Substitutions in a minibinder against nicotinate-nucleotide pyrophosphorylase

A helical glutamine, with small alanines around it and a loop leucine nearby, marked the binding site on the target, nicotinate-nucleotide pyrophosphorylase [carboxylating] from Actinomycetota. All structures and outcomes here were computed, and none was measured.

Target sequence: MTAPAEGWRDLVARALAEDLGDGDVTSTAVVPAEARARAVIVQKQAGILFGLGVAAEVFHQAGGGEFERLAEEGELRSEVPAEVALISGSARALLAGERVALNLLGRLSGIATLTAQFVAAAASEEGAAAVLDTRKTTPGLRELEKAAVRAGGGRSHRHGLYDAVLIKENHIALAGGDLTEAVARARSARPDLPVEVECRNMQEVDAALGSGASRLLLDNMGPDGLAAAVAAREEHAARGDGRPELEASGGVTLESIGAISATGVDFVSVGALTHSAPALDLSMLLEPA

Starting binder, 63 residues: MKFKIVDKSKGKKYVLNEKQAKKLVELAKSGGKPGKISKDFDLSKMSKKEYDNFLILAIFKLQ

The predicted pose of the binder on its target:
Amino acid sequence: MTAPAEGWRDLVARALAEDLGDGDVTSTAVVPAEARARAVIVQKQAGILFGLGVAAEVFHQAGGGEFERLAEEGELRSEVPAEVALISGSARALLAGERVALNLLGRLSGIATLTAQFVAAAASEEGAAAVLDTRKTTPGLRELEKAAVRAGGGRSHRHGLYDAVLIKENHIALAGGDLTEAVARARSARPDLPVEVECRNMQEVDAALGSGASRLLLDNMGPDGLAAAVAAREEHAARGDGRPELEASGGVTLESIGAISATGVDFVSVGALTHSAPALDLSMLLEPA
Amino acid sequence: MKFKIVDKSKGKKYVLNEKQAKKLVELAKSGGKPGKISKDFDLSKMSKKEYDNFLILAIFKLQ
């Protein structure tokens, strides 16, 4: 989706409108209109920072000011507390933007931080699987949440229903029950898109390997089932019939992802990255200027 | 609780007990640099990515 009115800047506007309503009644009552302030955002918890550009936009829309980044994003920061941004400007503007800025920055950093934990866990054994996001995102926040996953070292699954084909059991049934024909139709209709087939057991894996799909999504198959699927994929590839990518999915935890990755799957998708990430602990200190 | 640290450049895995892992986490939190664990393994020569993978897992497990 490329419509400018639905980008993350519009999200910021809506979040500010929600919080401000008819105005910041406390600040307009007790803070002089000409008052200037300086604020520092402090990262209080070890983690991956992501979202400084979004925070800067919040203060810009709230009334402006100078926003200076003090820290790199996308890398682990373990020496905390740490100052990560300076903002100076109208005291009323800084107060008006503070909560929305911290909420977005904390949430996006929390997603990046949880993603980095899963990436590290996936690499903790002999596997090299990439960690993928899912469509289990907060409605309206998908673009930002997927960017946060990437900042944490993850990779993006399809953004929506429109940019990759994922054939599931219901699609096959409604298309007449022939998986190979369903894959052929998808490839003919959208030769520019990859075709992925969801598999729940080795019978479906074997059928999907012969179907022409470029990737198989292995749903809740456990380490033994995943290892069997990897072996079948390698036998298929040894015959010269292509080498579809394998994606493990379903119920993946920090405790399980290492063993899953060690099976040899190429990807592991984790819904929890975007639906269950705790916010990173951040605060803002504001002083008169 | 087991804390693994992997040096893929050398093909070695090391297992740290909880006391050792806590020391490394506290060093990192204070801005200190890691040093040798043994004559054959120097954490300061480990890739940043692999060391950071260990740290983030250890920090959140030890909280």

The binder's second helix made most of the starting contacts. Its Asp52, Leu55 and Ile56 gathered around target Leu76, while its Ile56, Leu57 and Phe60 lay against target Gln117. Each mutant was built on and compared with the best binder so far, called the template.

Mutant 1. With L55Y introduced, binding was predicted to weaken sharply. Binder Leu55 had rested on target Leu76, and with tyrosine there the binder could not be placed reliably. The larger, more polar ring probably fitted this leucine-to-leucine contact poorly.

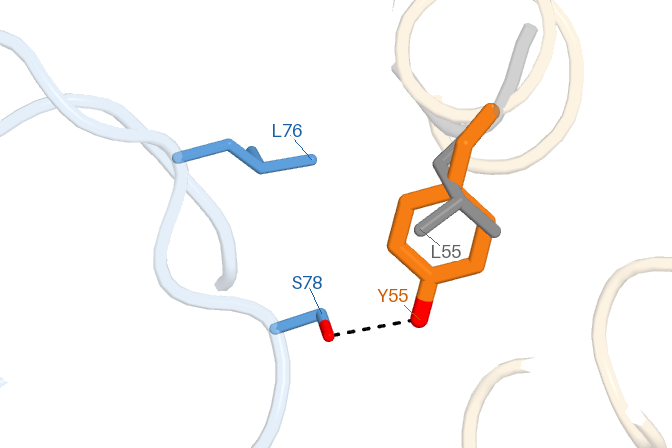
L55Y beside target Leu76 and Ser78, with the old side chain gray, the new one orange and target residues blue. These views use one predicted model apiece and draw its polar contacts as dashes; the discussion ignores those that don't recur across predictions.

Mutant 2. The model carried K13H+G31M, which appeared to impair binding severely. Binder Lys13, on the second strand, and Gly31, in a loop, had only grazed target Glu126 and Glu79, respectively. No dependable complex emerged, which such marginal contacts did not explain.

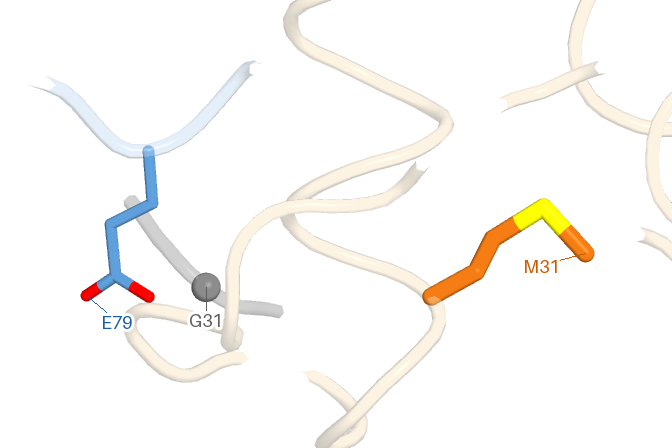
G31M near target Glu79, overlaid on the template's pose.

Mutant 3. V6L+D7F+S9K+F60Y seemed to help predicted binding, and this mutant became the template. On the binder's first strand, Leu6 settled against target Glu125 and Phe7 against Ser124, while Lys9 just reached Glu126. The unchanged binder Lys8 gained a backbone-to-backbone hydrogen bond with target Ser124, plus packing and a salt bridge with Glu125. Binder Tyr60 kept target Gln117, exchanged Thr113 for Leu254 and hydrogen-bonded to Glu255. Either region could have supplied the gain.

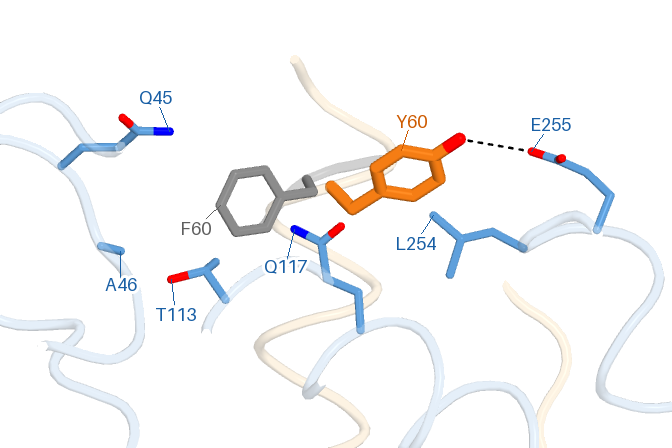
F60Y among target Thr113, Gln117, Leu254 and Glu255.

Mutant 4. When K8N+A28D+K29P+I56L was introduced, predicted binding fell steeply, with no credible docking. Asparagine could not supply binder Lys8's salt bridge to target Glu125, and proline may have distorted the binder's first helix. No substitution could be blamed individually.

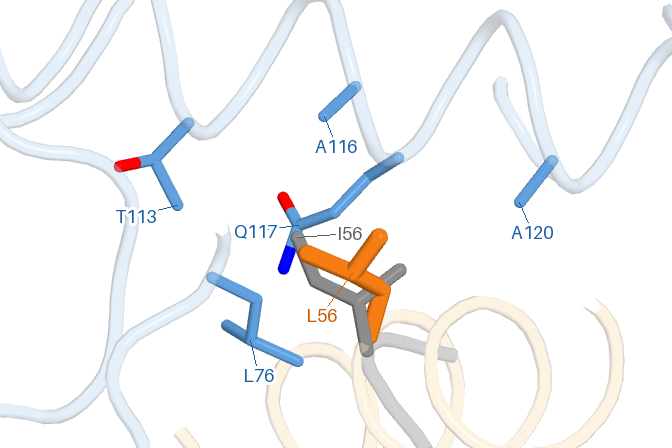
I56L among target Leu76, Ala116, Gln117 and Ala120.

Mutant 5. Modeled next was K8R+N53Y+I56T+Y60N, which appeared to impair binding greatly. The binder's position became uncertain. Its Ile56 and Tyr60 had both covered target Gln117, so smaller polar replacements plausibly removed needed packing. Tyrosine may also have crowded the spot where binder Asn53 had met target Ala120.

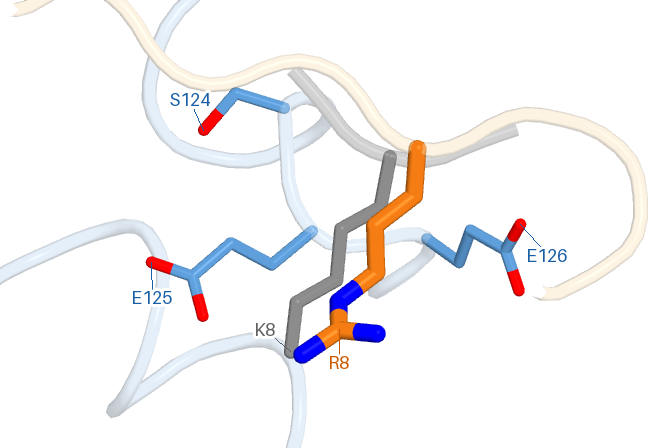
K8R near target Ser124, Glu125 and Glu126, overlaid on the template's pose.

Mutant 6. L6I+K9R+K29E+L57I seemed to hurt predicted binding. Binder position 6 lost its packing on target Glu125 and merely brushed Ser124, while the other substituted positions kept their partners. That loss may have mattered, as may placing the negative binder Glu29 near target Glu79.

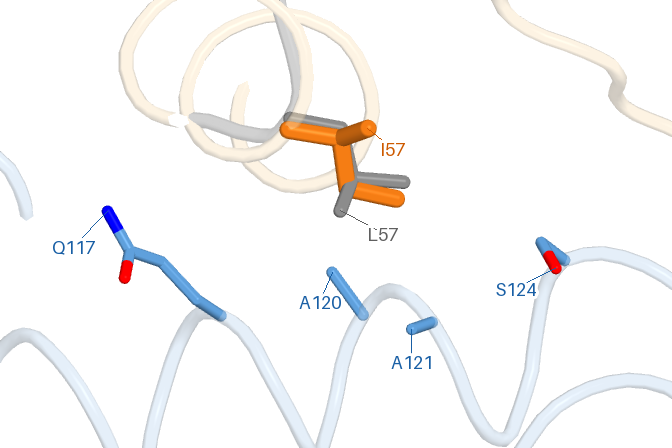
L57I facing target Ala120 and Ala121.

Mutant 7. With I56L+Q63E introduced, binding was predicted to improve, and both substitutions entered the template. Binder Leu56 retained target Leu76, Ala116 and Gln117 and added a backbone hydrogen bond to Gln117. Binder Tyr60 gained target Leu114 but lost its hydrogen bond to Glu255, and the binder's terminal Glu63 skimmed target Gln45. Leucine, which suits helices better than isoleucine, may have seated this helix better, although it was not tested alone. Its presence here pointed to the other substitutions as the trouble in mutant 4.

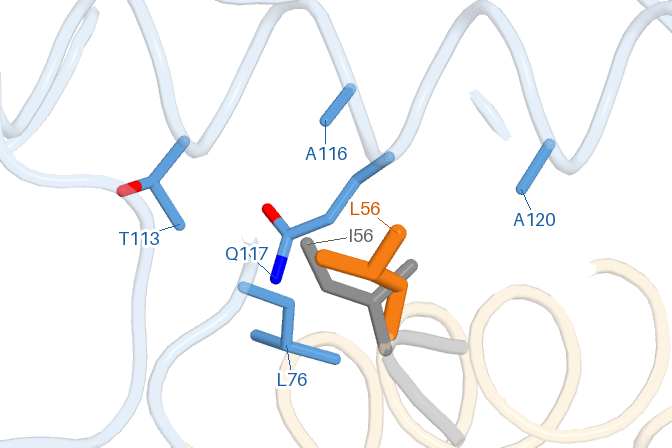
I56L with target Leu76, Thr113, Ala116, Gln117 and Ala120.

Mutant 8. The model carried F7P+N53S+L57K+Y60Q, which appeared to impair binding severely. No trustworthy arrangement was found. Binder Leu57 had covered target Ala120 and Ala121, whose methyl groups could not compensate a lysine's charge. Proline in the binder's strand and the loss of its Tyr60 ring were other plausible causes.

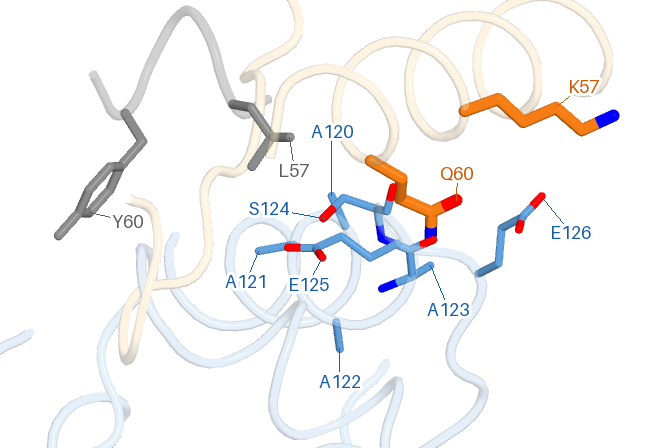
Y60Q+L57K near target Ala120 through Glu126, overlaid on the template's pose.

Mutant 9. L55E seemed to hurt predicted binding badly and left no reliable complex. It put a carboxylate where binder Leu55 had met target Leu76. Together with the tyrosine result, this suggested a need for a moderately sized nonpolar side chain.

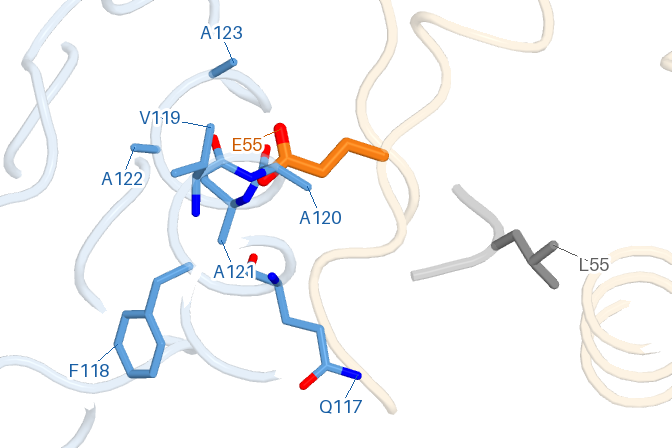
L55E with target Gln117 through Ala123, overlaid on the template's pose.

Mutant 10. When M46F was introduced, predicted binding improved, and the substitution was carried forward. Neither methionine nor phenylalanine at this binder loop position touched the target consistently, but binder Leu56 gained packing on target Ala120. The effect was presumably indirect, perhaps through support of the second helix.

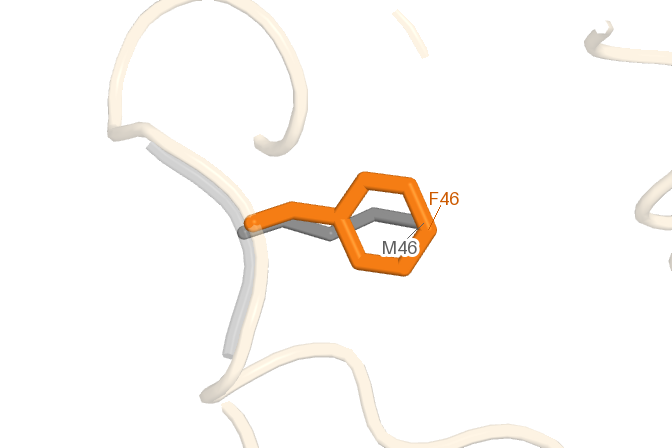
M46F, with no target residue near enough to be drawn.

Mutant 11. Modeled here was K10N+G11K+A28L+K29L, which appeared to impair binding greatly. Binder loop residues Asn10 and Lys11 both made backbone hydrogen bonds to target Glu126. On the binder's first helix, Leu28 had no lasting contact, and position 29 shifted from target Val80 to Ser78. Further away, binder Ile59 lost target Ala46, and binder Tyr60 lost target Leu114 and Gln117, suggesting that the main helix had been displaced.

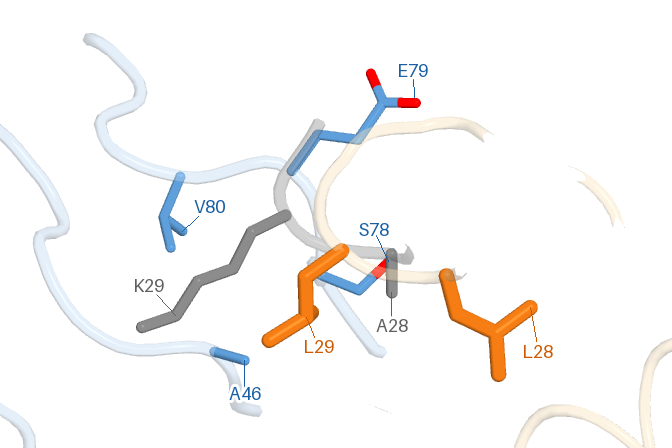
A28L+K29L near target Ala46, Ser78, Glu79 and Val80.

Mutant 12. K9R+G31S seemed to hurt predicted binding. Binder positions 9 and 31 still only grazed target Glu126 and Glu79, respectively, so the contacts offered no explanation.

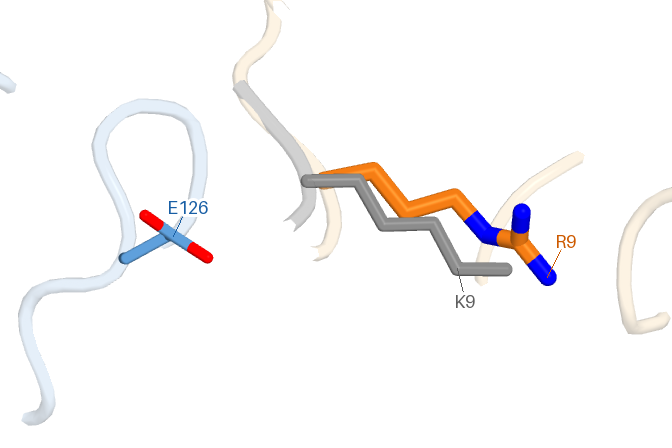
K9R beside target Glu126.

Mutant 13. With K8R introduced, binding was predicted to stay about the same, and the template kept lysine. Binder Arg8 reproduced the backbone hydrogen bond with target Ser124, the packing on Glu125 and Glu126, and the salt bridge with Glu125. Either long, positive side chain apparently suited this acidic loop.

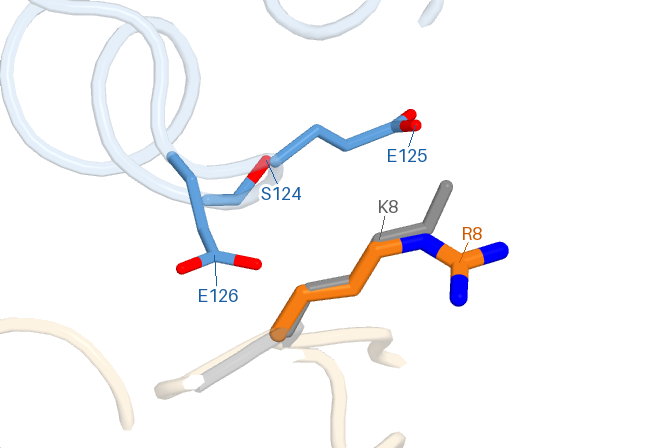
K8R against target Ser124, Glu125 and Glu126.

Mutant 14. The model carried Y60L, which appeared to impair binding severely. Binder Leu60 still reached target Gln117 and Leu254 but not Leu114, and binder Leu56 lost target Ala120. Hydrophobicity alone seemed insufficient without the ring's reach and broad face.

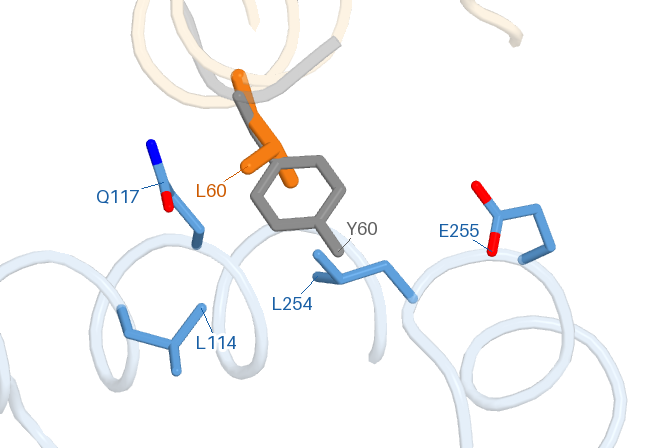
Y60L among target Leu114, Gln117, Leu254 and Glu255.

Mutant 15. L57F seemed to hurt predicted binding badly. Binder Leu57 had touched target Ala120, Ala121 and Leu254, whereas phenylalanine kept only Ala121. Binder Tyr60 also lost target Leu114, and binder Lys61 lost its salt bridge to target Glu255. The rigid ring was probably too bulky for a close approach to the alanines.

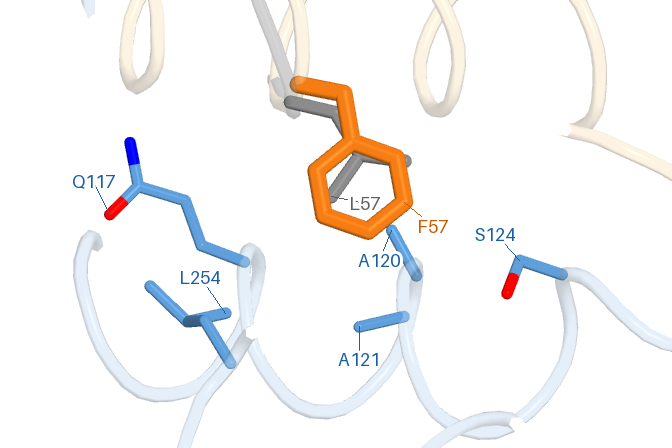
L57F facing target Ala120, Ala121 and Leu254.

Mutant 16. When K9S+D52R+L56I+Y60F was introduced, predicted binding weakened greatly. Binder Arg52 traded packing on target Leu76 for a hydrogen bond to the Gly74 backbone. Binder Ile56 lacked the hydrogen bond to target Gln117, and binder Phe60 left target Leu114 and Leu254 for Ala46, Leu76 and Thr113. The salt bridges of binder Lys8 and Lys61 also disappeared, consistent with a shift of the whole interface.

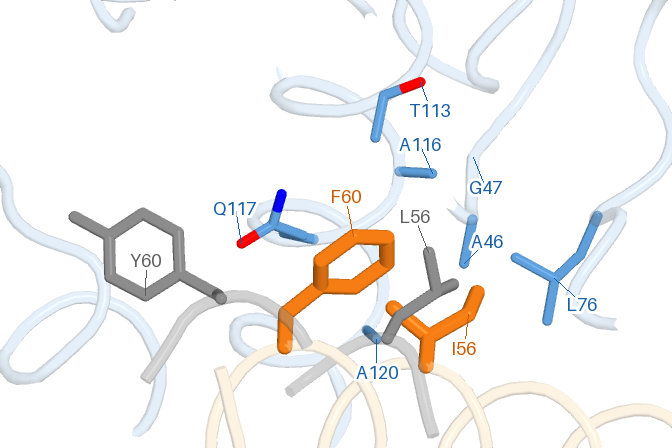
L56I+Y60F among target Ala46, Leu76, Thr113 and Gln117.

Mutant 17. Modeled here was L6Q+F7L+A28G+L57M, which appeared to impair binding. Binder Gln6 hydrogen-bonded to target Glu125, and binder Gly28 to target Ser78 and Glu79. However, binder Leu7 only brushed target Ser124, binder Met57 exchanged target Leu254 for Ser124, and binder Lys8 lost its salt bridge. The new hydrogen bonds apparently did not repay those losses.

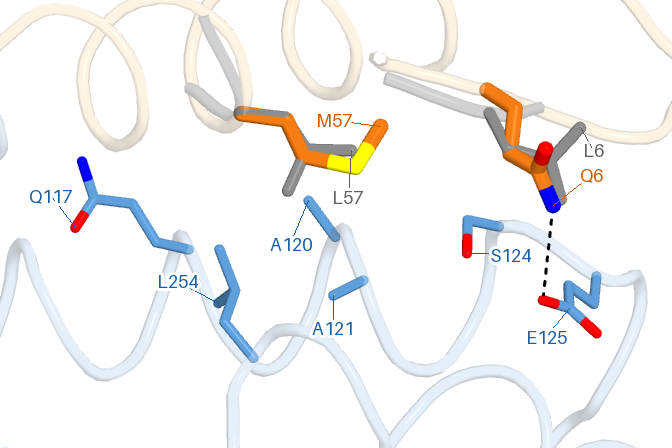
L6Q+L57M near target Ala120, Ala121, Ser124, Glu125 and Leu254.

The best design was mutant 10, which carried V6L+D7F+S9K+M46F+I56L+F60Y+Q63E. Its interface was modeled with confidence, and its predicted binding was far better than that of the starting binder.

Final sequence: MKFKILFKKKGKKYVLNEKQAKKLVELAKSGGKPGKISKDFDLSKFSKKEYDNFLLLAIYKLE

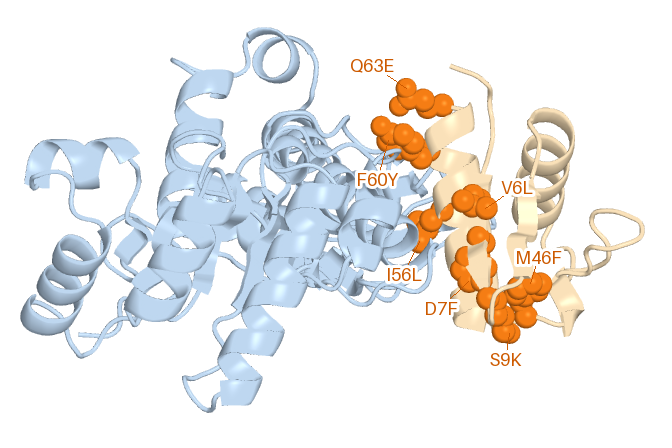
The final complex, with the target pale blue, the binder pale orange and side chains changed from the start as orange spheres.

The predictions favored a largely nonpolar binder helix spanning target Leu76, Gln117 and the neighboring alanines. Single substitutions gave the clearest evidence: binder position 55 preferred leucine against target Leu76, position 57 preferred leucine over phenylalanine against target Ala120 and Ala121, and position 60 preferred tyrosine over leucine among target Leu114, Gln117 and Leu254. Binder Leu56 was favored as part of a pair, and binder Phe46 helped without steady target contact.

Beside that core, the favored binder laid its nonpolar Leu6 and Phe7 against target Glu125 and Ser124. It met target Glu125 with lysine or arginine at position 8, and target Glu255 with its Lys61. The predictions argued against glutamate or tyrosine at binder position 55, a bulky ring at 57, and loss of the ring at 60. They also disfavored combinations that added peripheral hydrogen bonds while giving up established packing or salt bridges.